The surface this nanobody covers is mostly helical, with hydrophobic side chains set among charged ones and a short stretch of loop. It belongs to a DUF2508 family protein from Ligilactobacillus saerimneri, and the sequence shown may be one domain of it. All structures and binding effects here are model predictions, not experimental findings.

Target: MTKAGEGTKKEPTAIGSNIKHLQEKYSTKIEDWELIAKAHKLAIDTFDEPRDEFEMKNNAVIVSRYKLALDKIVYYKRLLAEVTDE

Starting nanobody: QVQLQESGGGLVQAGGSLRLSCAASGSTSNIEYMDWDRQAPGKQRELVATISRGGRTLYADSVKGRFTISRDNAKNTVYLQMNSLKPEDTAVYYCNAIRKLSNGRARYYWGQGTQVTVSS

Structure prediction before any mutation:
């Protein structure tokens, strides 16, 4: 017969709640940057020959933003791993 | 074709605010993302903020908490509210759009830019 008295379970600490908030934040950031990367990759894959200097500069910016999005994905995956104990 | 027109730039003192607008016209169906980029003299162009059709937003770290992007899908207009402006925010600000085409391809459109100058 096991009728042990049980004290009130502790709520998660403020530190634990902050970690969960960070995990959700970083996961959302990863999803957002993945969507941006996908959209820019699609545009890159369909580039036409640039017709003028304006299009040429814009194409280069699109490529740069794709690379930025990839870097951001890596960055937030690293942050998520750190707060998830890896 | 999509045409993008920026407005709302100008001269403002540090600590001040400006609101940029970008109106899209022409073939505006299926614009999935609208963004603001900026380019300061001698610097590379950088992403400032982006907003999806569904309202999800992303901000550069340098402007987070100070700038707010918003979108009026009925007007195909995107806004950038810039608060607590710093001299480092001085740049030409460009409005951009990514439109998905019916054949599964995407097309990227750029405005001509609007100057924002923040004096110390």
């Amino acid at each position: 017969m096991t009728k042990a008295g049980e004290g009130t379970k502790k709520e998660p600490t403020a530190i634990g709640s902050n970690i969960k908030h960070l995990q959700e934040k970083y996961s959302t950031k990863i999803e957002d940057w993945e969507l941006i990367a996908k959209a820019h990759k699609l545009a890159i894959d369909t580039f036409d020959e640039p017709r003028d200097e304006f299009e040429m500069k814009n194409n280069a910016v699109i490529v740069s933003r794709y690379k930025l999005a990839l870097d951001k994905i890596v960055y937030y995956k690293r942050l998520l791993a750190e707060v998830t104990d890896e | 074709q999509v045409q993008l027109q920026e407005s709302g730039g100008g001269l403002v003192q540090a600590g001040g605010s400006l609101r940029l607008s970008c109106a899209a016209s022409g073939s505006t169906s299926n614009i999935e993302y609208m963004d603001w980029d900026r380019q300061a003299p001698g610097k590379q162009r950088e992403l400032v903020a982006t907003i999806s059709r569904g309202g999800r937003t992303l901000y550069a770290d340098s402007v987070k908490g100070r700038f707010t992007i918003s979108r009026d899908n009925a007007k195909n207009t995107v806004y950038l509210q810039m608060n607590s402006l710093k001299p480092e925010d001085t740049a030409v600000y460009y409005c951009n759009a990514i439109r998905k085409l019916s054949n599964g391809r995407a097309r990227y459109y750029w405005g001509q830019g609007t100057q924002v100058t923040v004096s110390s």

Numbering runs sequentially along each chain rather than following an antibody scheme. Each trial makes a replacement in the baseline, the best design so far, and is compared with it.

## Trial 1: Tyr108→Phe

Tyr108→Phe, in CDR3, is worth a look: it leaves predicted binding about the same. Tyrosine rests against the target's His40 and Ile62 and hydrogen-bonds to its Arg65. Phenylalanine gives up that bond but keeps the packing and adds target Ala43. Nearby, binder Ala106 loses a backbone hydrogen bond and Arg107 a salt bridge, while Trp110 gains contact with target Ile62. These changes may cancel, and tyrosine stays.

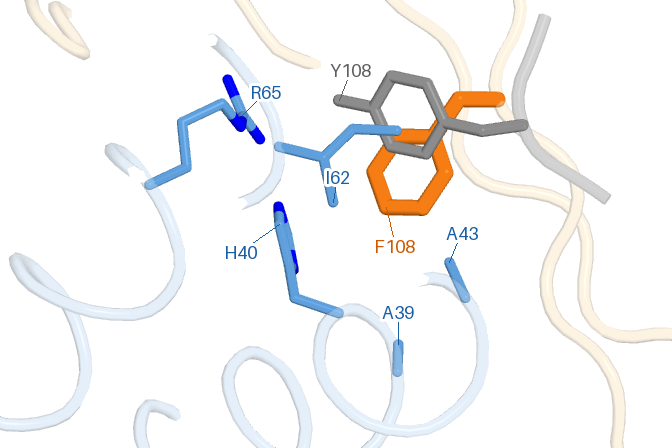
Tyr108→Phe beside target His40, Ala43, Ile62 and Arg65, with the old side chain gray, the new one orange and the target blue. These views use one predicted model apiece and draw its polar contacts as dashes; only those that persist from model to model count as bonds in the text.

## Trial 2: Arg107→Phe

For Arg107→Phe, also in CDR3, the predicted call is little change in binding. Arginine forms a salt bridge with the target's Asp48 but lies near its like-charged Arg51. Phenylalanine makes no lasting contact. Removing an attraction and a repulsion together could explain the even result. The baseline keeps arginine.

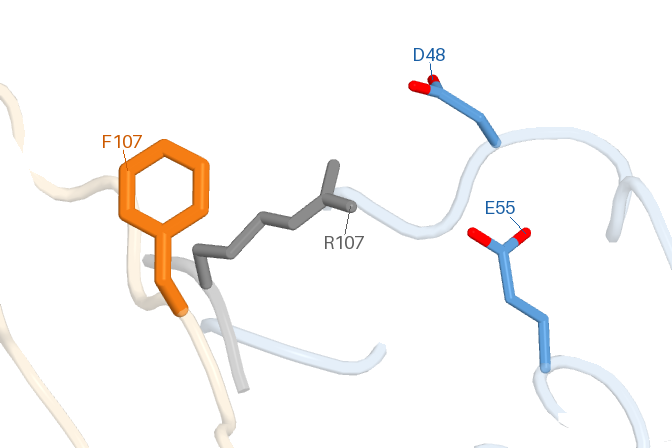
Arg107→Phe with target Asp48 and Glu55.

## Trial 3: Asp35→His

As a result of Asp35→His, in CDR1, predicted affinity holds. Aspartate pairs with the target's Arg65, whereas histidine only grazes target His40, and binder Arg107 loses its salt bridge too. Binder Asp37 also pairs with Arg65, which may soften the loss. Aspartate stays.

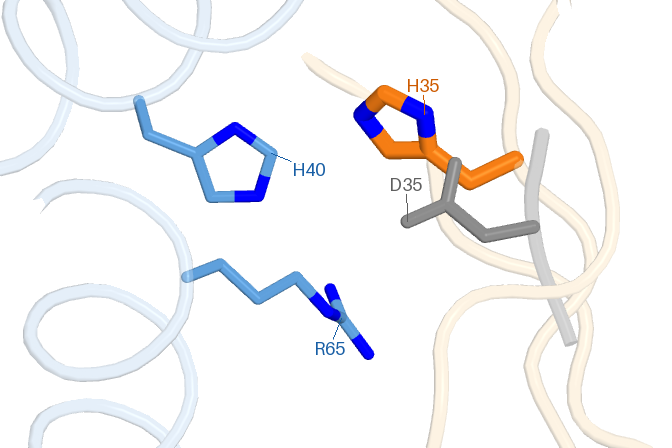
Asp35→His with target His40 and Arg65.

## Trial 4: Tyr33→Trp

Given Tyr33→Trp, in CDR1, the binder is expected to bind much as before. Tyrosine covers a hydrophobic helical patch formed by the target's Leu35, Ile36 and Ala39. Tryptophan keeps the first two and loses Ala39, while binder Arg56 picks up Leu35. The larger ring appears to offer nothing extra and is not kept.

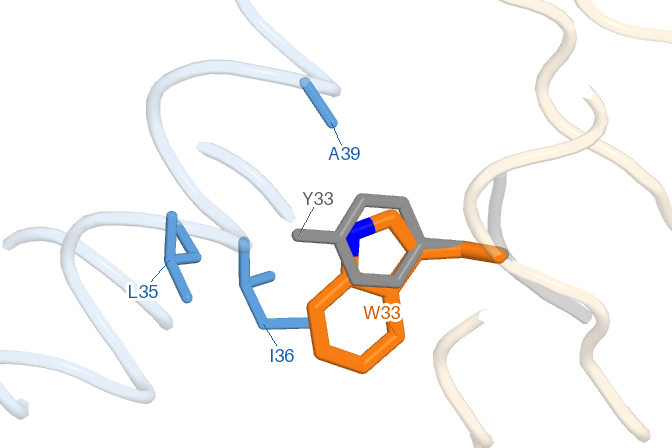
Tyr33→Trp against target Leu35, Ile36 and Ala39.

## Trial 5: Tyr33→Leu

As for Tyr33→Leu, the binder ends up binding better in the model. Leucine touches the same target residues as tyrosine, Leu35, Ile36 and Ala39, and elsewhere binder Tyr108 loses its hydrogen bond to target Arg65. The contacts alone do not explain the gain, though a compact aliphatic side chain may fit this patch more comfortably than either ring. Leu33 enters the baseline.

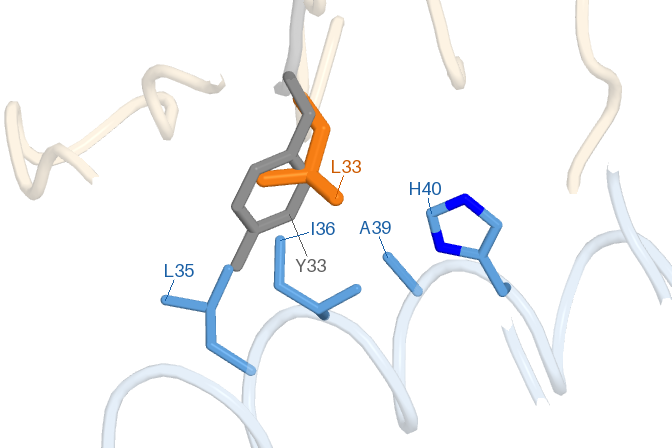
Tyr33→Leu with target Leu35, Ile36, Ala39 and His40.

## Trial 6: Leu58→Ile

Leu58→Ile, in CDR2, makes no real difference to predicted binding. Both isomers sit against the target's Asp32, Trp33 and Ile36, so the site seems to accept either branching pattern. Binder Arg107 again loses its salt bridge without evident cost. Leucine stays.

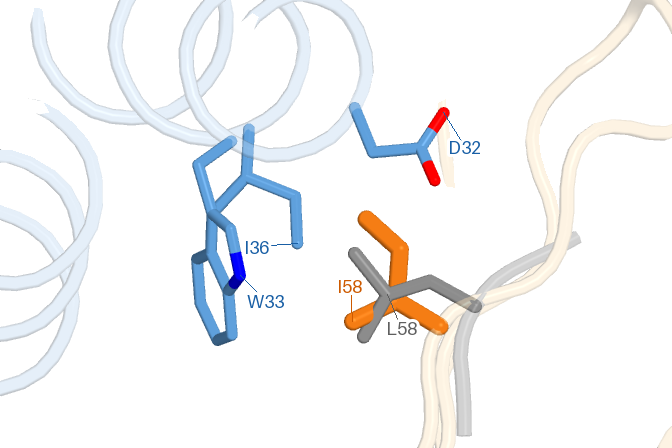
Leu58→Ile against target Asp32, Trp33 and Ile36.

## Trial 7: Tyr108→Val

The predicted call on Tyr108→Val is essentially unchanged binding. In the current baseline, tyrosine lies against the target's Phe47, Asn58, Asn59 and Ile62, hydrogen-bonding to both the side chain and backbone of Asn59. Valine reaches only Ile62. The contacts do not show why giving up so much costs so little. Tyrosine remains.

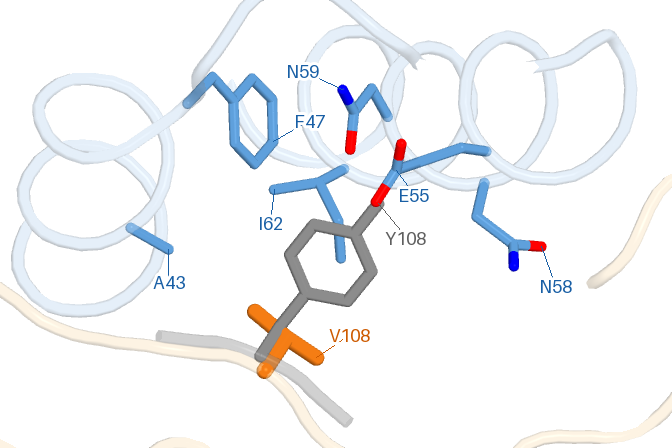
Tyr108→Val with target Phe47, Asn58, Asn59 and Ile62.

## Trial 8: Ala106→Ile

With Ala106→Ile, in CDR3, predicted affinity decreases. Alanine tucks against the target's Leu42 while its backbone hydrogen-bonds to target Thr46. With isoleucine, the binder cannot be placed reliably, so there are no new contacts to compare. A backbone this close to the helix probably leaves little room for a branched side chain. Alanine stays.

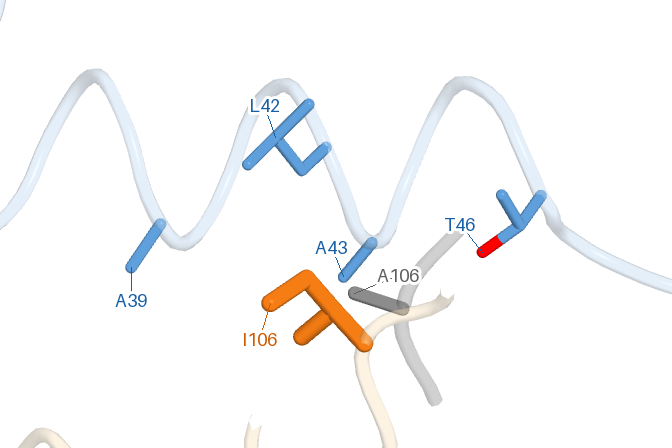
Ala106→Ile near target Leu42, Ala43 and Thr46.

## Trial 9: Gly104→Thr

If the binder is given Gly104→Thr, in CDR3, it is predicted to bind far better. Glycine only brushes the target's Leu42. Threonine lightly touches Leu42, Asp45 and Thr46, and binder Arg107 now leans on that same Thr46. These additions seem small for so large a gain. One possibility is that replacing flexible glycine with a β-branched residue steadies the loop against the helix. Thr104 joins Leu33 in the baseline.

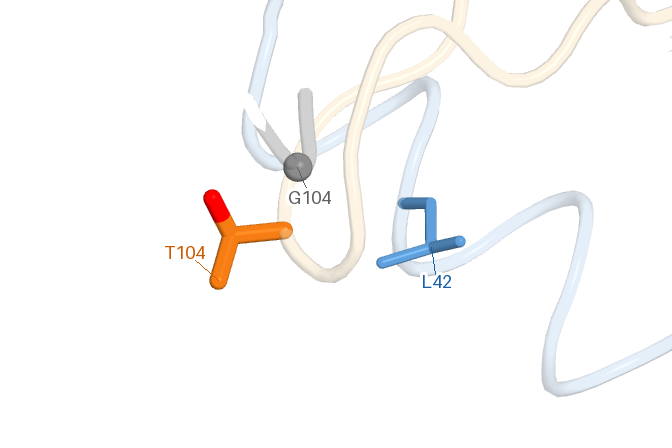
Gly104→Thr beside target Leu42.

## Trial 10: Tyr108→Phe

As for Tyr108→Phe on this baseline, modelled binding ends up weaker. Tyrosine contacts the target's Phe47, Asn58 and Ile62 and hydrogen-bonds to its Asn59. Phenylalanine, lacking the hydroxyl, loses those bonds and touches only target His40 and Ile62. Binder Leu47 also loses contact with target Arg65. Since phenylalanine and valine were tolerated earlier, a polar group here may matter only in the present loop context. Tyrosine is retained.

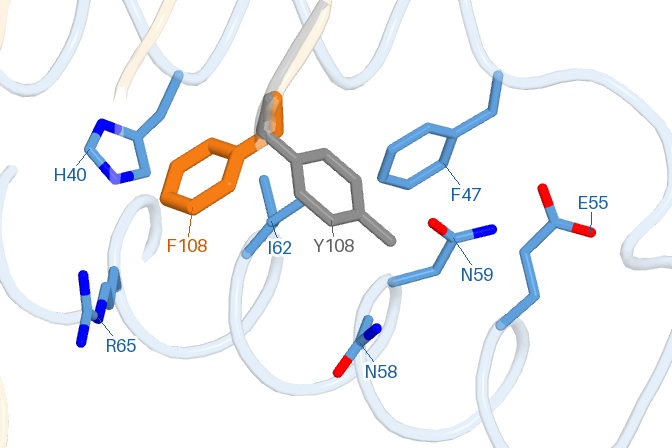
Tyr108→Phe with target His40, Phe47, Asn58, Asn59 and Ile62.

## Trial 11: Ala106→Ile

Ala106→Ile, now alongside Thr104, greatly impairs predicted binding. Alanine still contacts the target's Leu42 and makes its backbone bond to target Thr46, and isoleucine again yields no trustworthy placement. The same result on two baselines supports the inference that space is tight. Alanine stays.

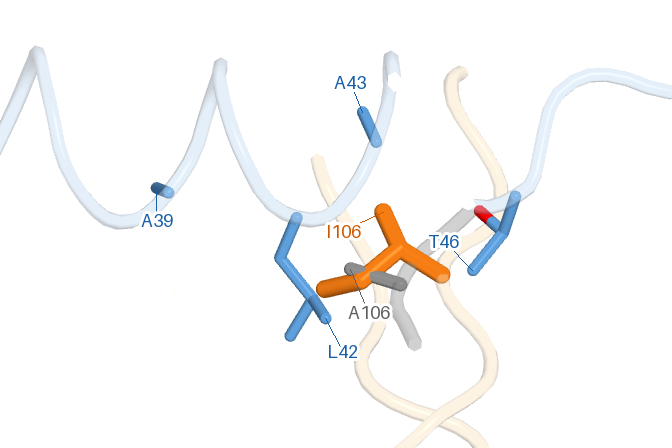
Ala106→Ile with target Ala39, Leu42, Ala43 and Thr46.

## Trial 12: Arg107→Phe

For Arg107→Phe, the predicted call this time is reduced binding. Arginine now lies against the target's Thr46, hydrogen-bonds to its backbone and pairs with target Asp48. Phenylalanine keeps only the packing. In trial 2, arginine lacked the Thr46 contacts and sat near a like charge, so there was plausibly less to lose. Arginine is kept.

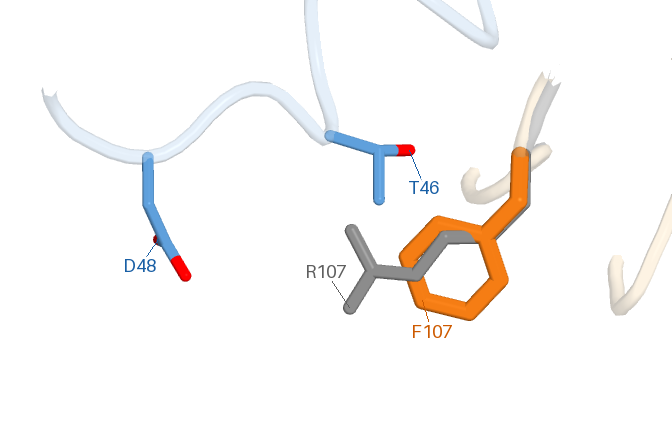
Arg107→Phe with target Thr46 and Asp48.

## Trial 13: Leu58→Phe

As a result of Leu58→Phe, predicted affinity falls. The ring keeps leucine's contacts with the target's Trp33 and Ile36 but loses Asp32. Farther away, binder Arg107 leaves target Thr46, and binder Tyr108 trades target Phe47 and Asn58 for a hydrogen bond to Arg65. Binder Trp110 gains target Ile62. Since isoleucine was tolerated, the extra bulk may be nudging the whole binder out of its seat. Leucine stays.

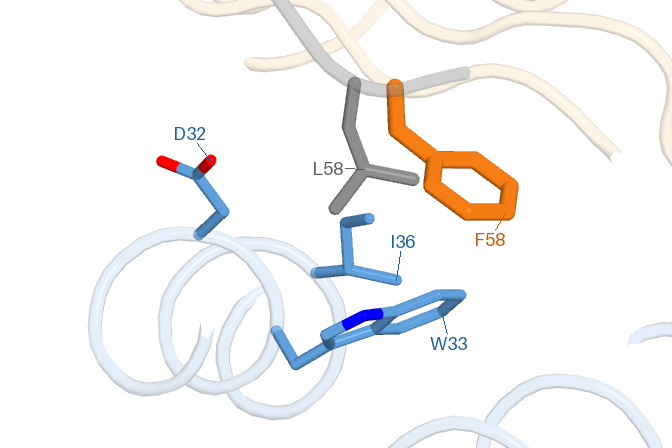
Leu58→Phe against target Asp32, Trp33 and Ile36.

## Trial 14: Tyr108→His

Given Tyr108→His, the binder is expected to bind better. Histidine keeps tyrosine's contacts with the target's Phe47, Asn58 and Ile62 and the hydrogen bond to the Asn59 side chain. It gives up the bond to that residue's backbone but now packs against it. A smaller polar ring may fit this partly polar site more closely, while offering a bond that phenylalanine and valine cannot. His108 is carried forward.

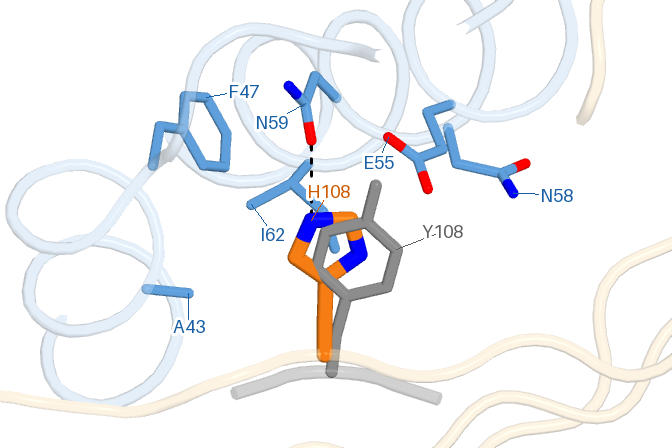
Tyr108→His with target Phe47, Asn58, Asn59 and Ile62.

## Trial 15: Ile98→Thr

As for Ile98→Thr, in CDR3, the binder ends up binding far worse in the model. Isoleucine spans the target's Ala39 and His40, while the smaller, polar threonine reaches only Ala39. Binder Ser52 also loses target Leu35, and binder His108 loses target Phe47 and Asn58. Losses on both sides suggest that isoleucine is a central hydrophobic support for the interface. It stays.

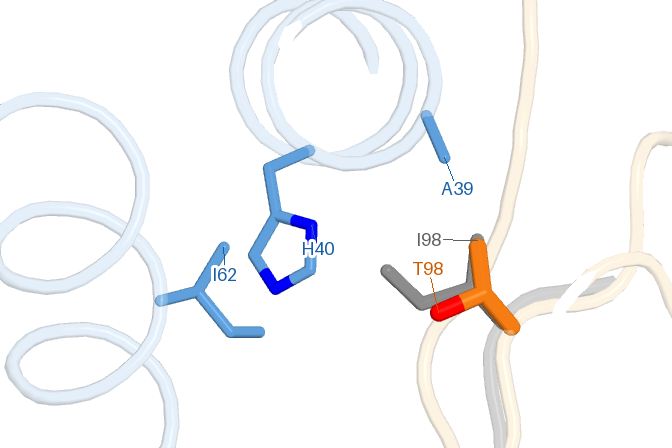
Ile98→Thr with target Ala39, His40 and Ile62.

## Trial 16: Thr57→Asn

Thr57→Asn, in CDR2, scarcely moves predicted binding. Both side chains merely skim the target's Asp32, so exchanging one small polar residue for another probably matters little at this edge. Threonine remains.

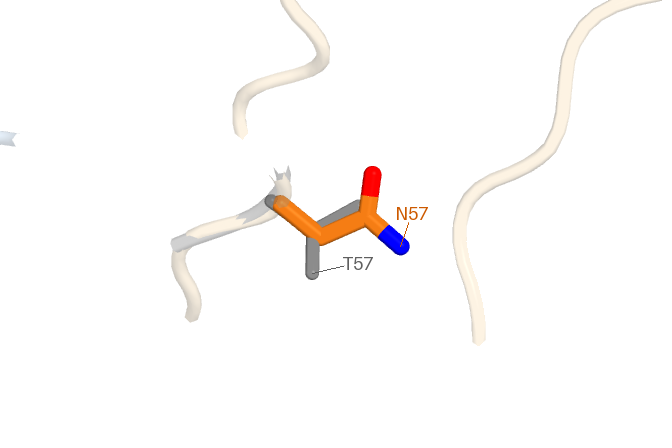
Thr57→Asn, with no target residue close enough to be drawn.

## What the predictions favor

The best design carries Tyr33→Leu/Gly104→Thr/Tyr108→His. It is predicted to bind far better than the starting nanobody, with a confidently modelled interface.

Final nanobody: QVQLQESGGGLVQAGGSLRLSCAASGSTSNIELMDWDRQAPGKQRELVATISRGGRTLYADSVKGRFTISRDNAKNTVYLQMNSLKPEDTAVYYCNAIRKLSNTRARHYWGQGTQVTVSS

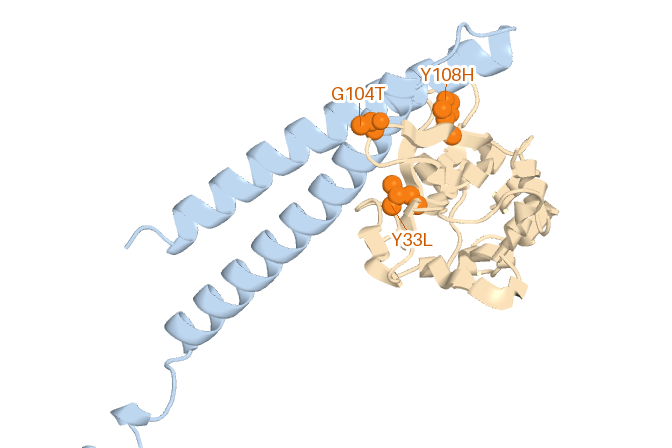
The final complex, with the target pale blue, the binder pale orange and the side chains that differ from the start as orange spheres.

Along the target's helix, the predictions favor moderately sized aliphatic side chains: binder Leu33 on Leu35, Ile36 and Ala39, binder Ile98 on Ala39 and His40, and leucine or isoleucine at binder position 58 beside target Trp33. Where CDR3 passes target Leu42 and Thr46, they favor threonine over glycine at 104 and a small alanine at 106. Binder Arg107 suits target Thr46 and Asp48, and a compact polar ring, His108, suits target Phe47, Asn58, Asn59 and Ile62.

Binder Asp35 and Asp37 pair with target Arg65, and binder Arg56 with target Glu31 and Asp32. Of these, only Asp35 was varied, and histidine there left predicted binding about level.

The changes to avoid are added bulk at binder positions 58 and 106, a smaller polar residue at 98 and, with Thr104 in place, phenylalanine at 107 or 108. Those last two were neutral in the starting design, so a replacement that looks harmless deserves retesting whenever the baseline changes.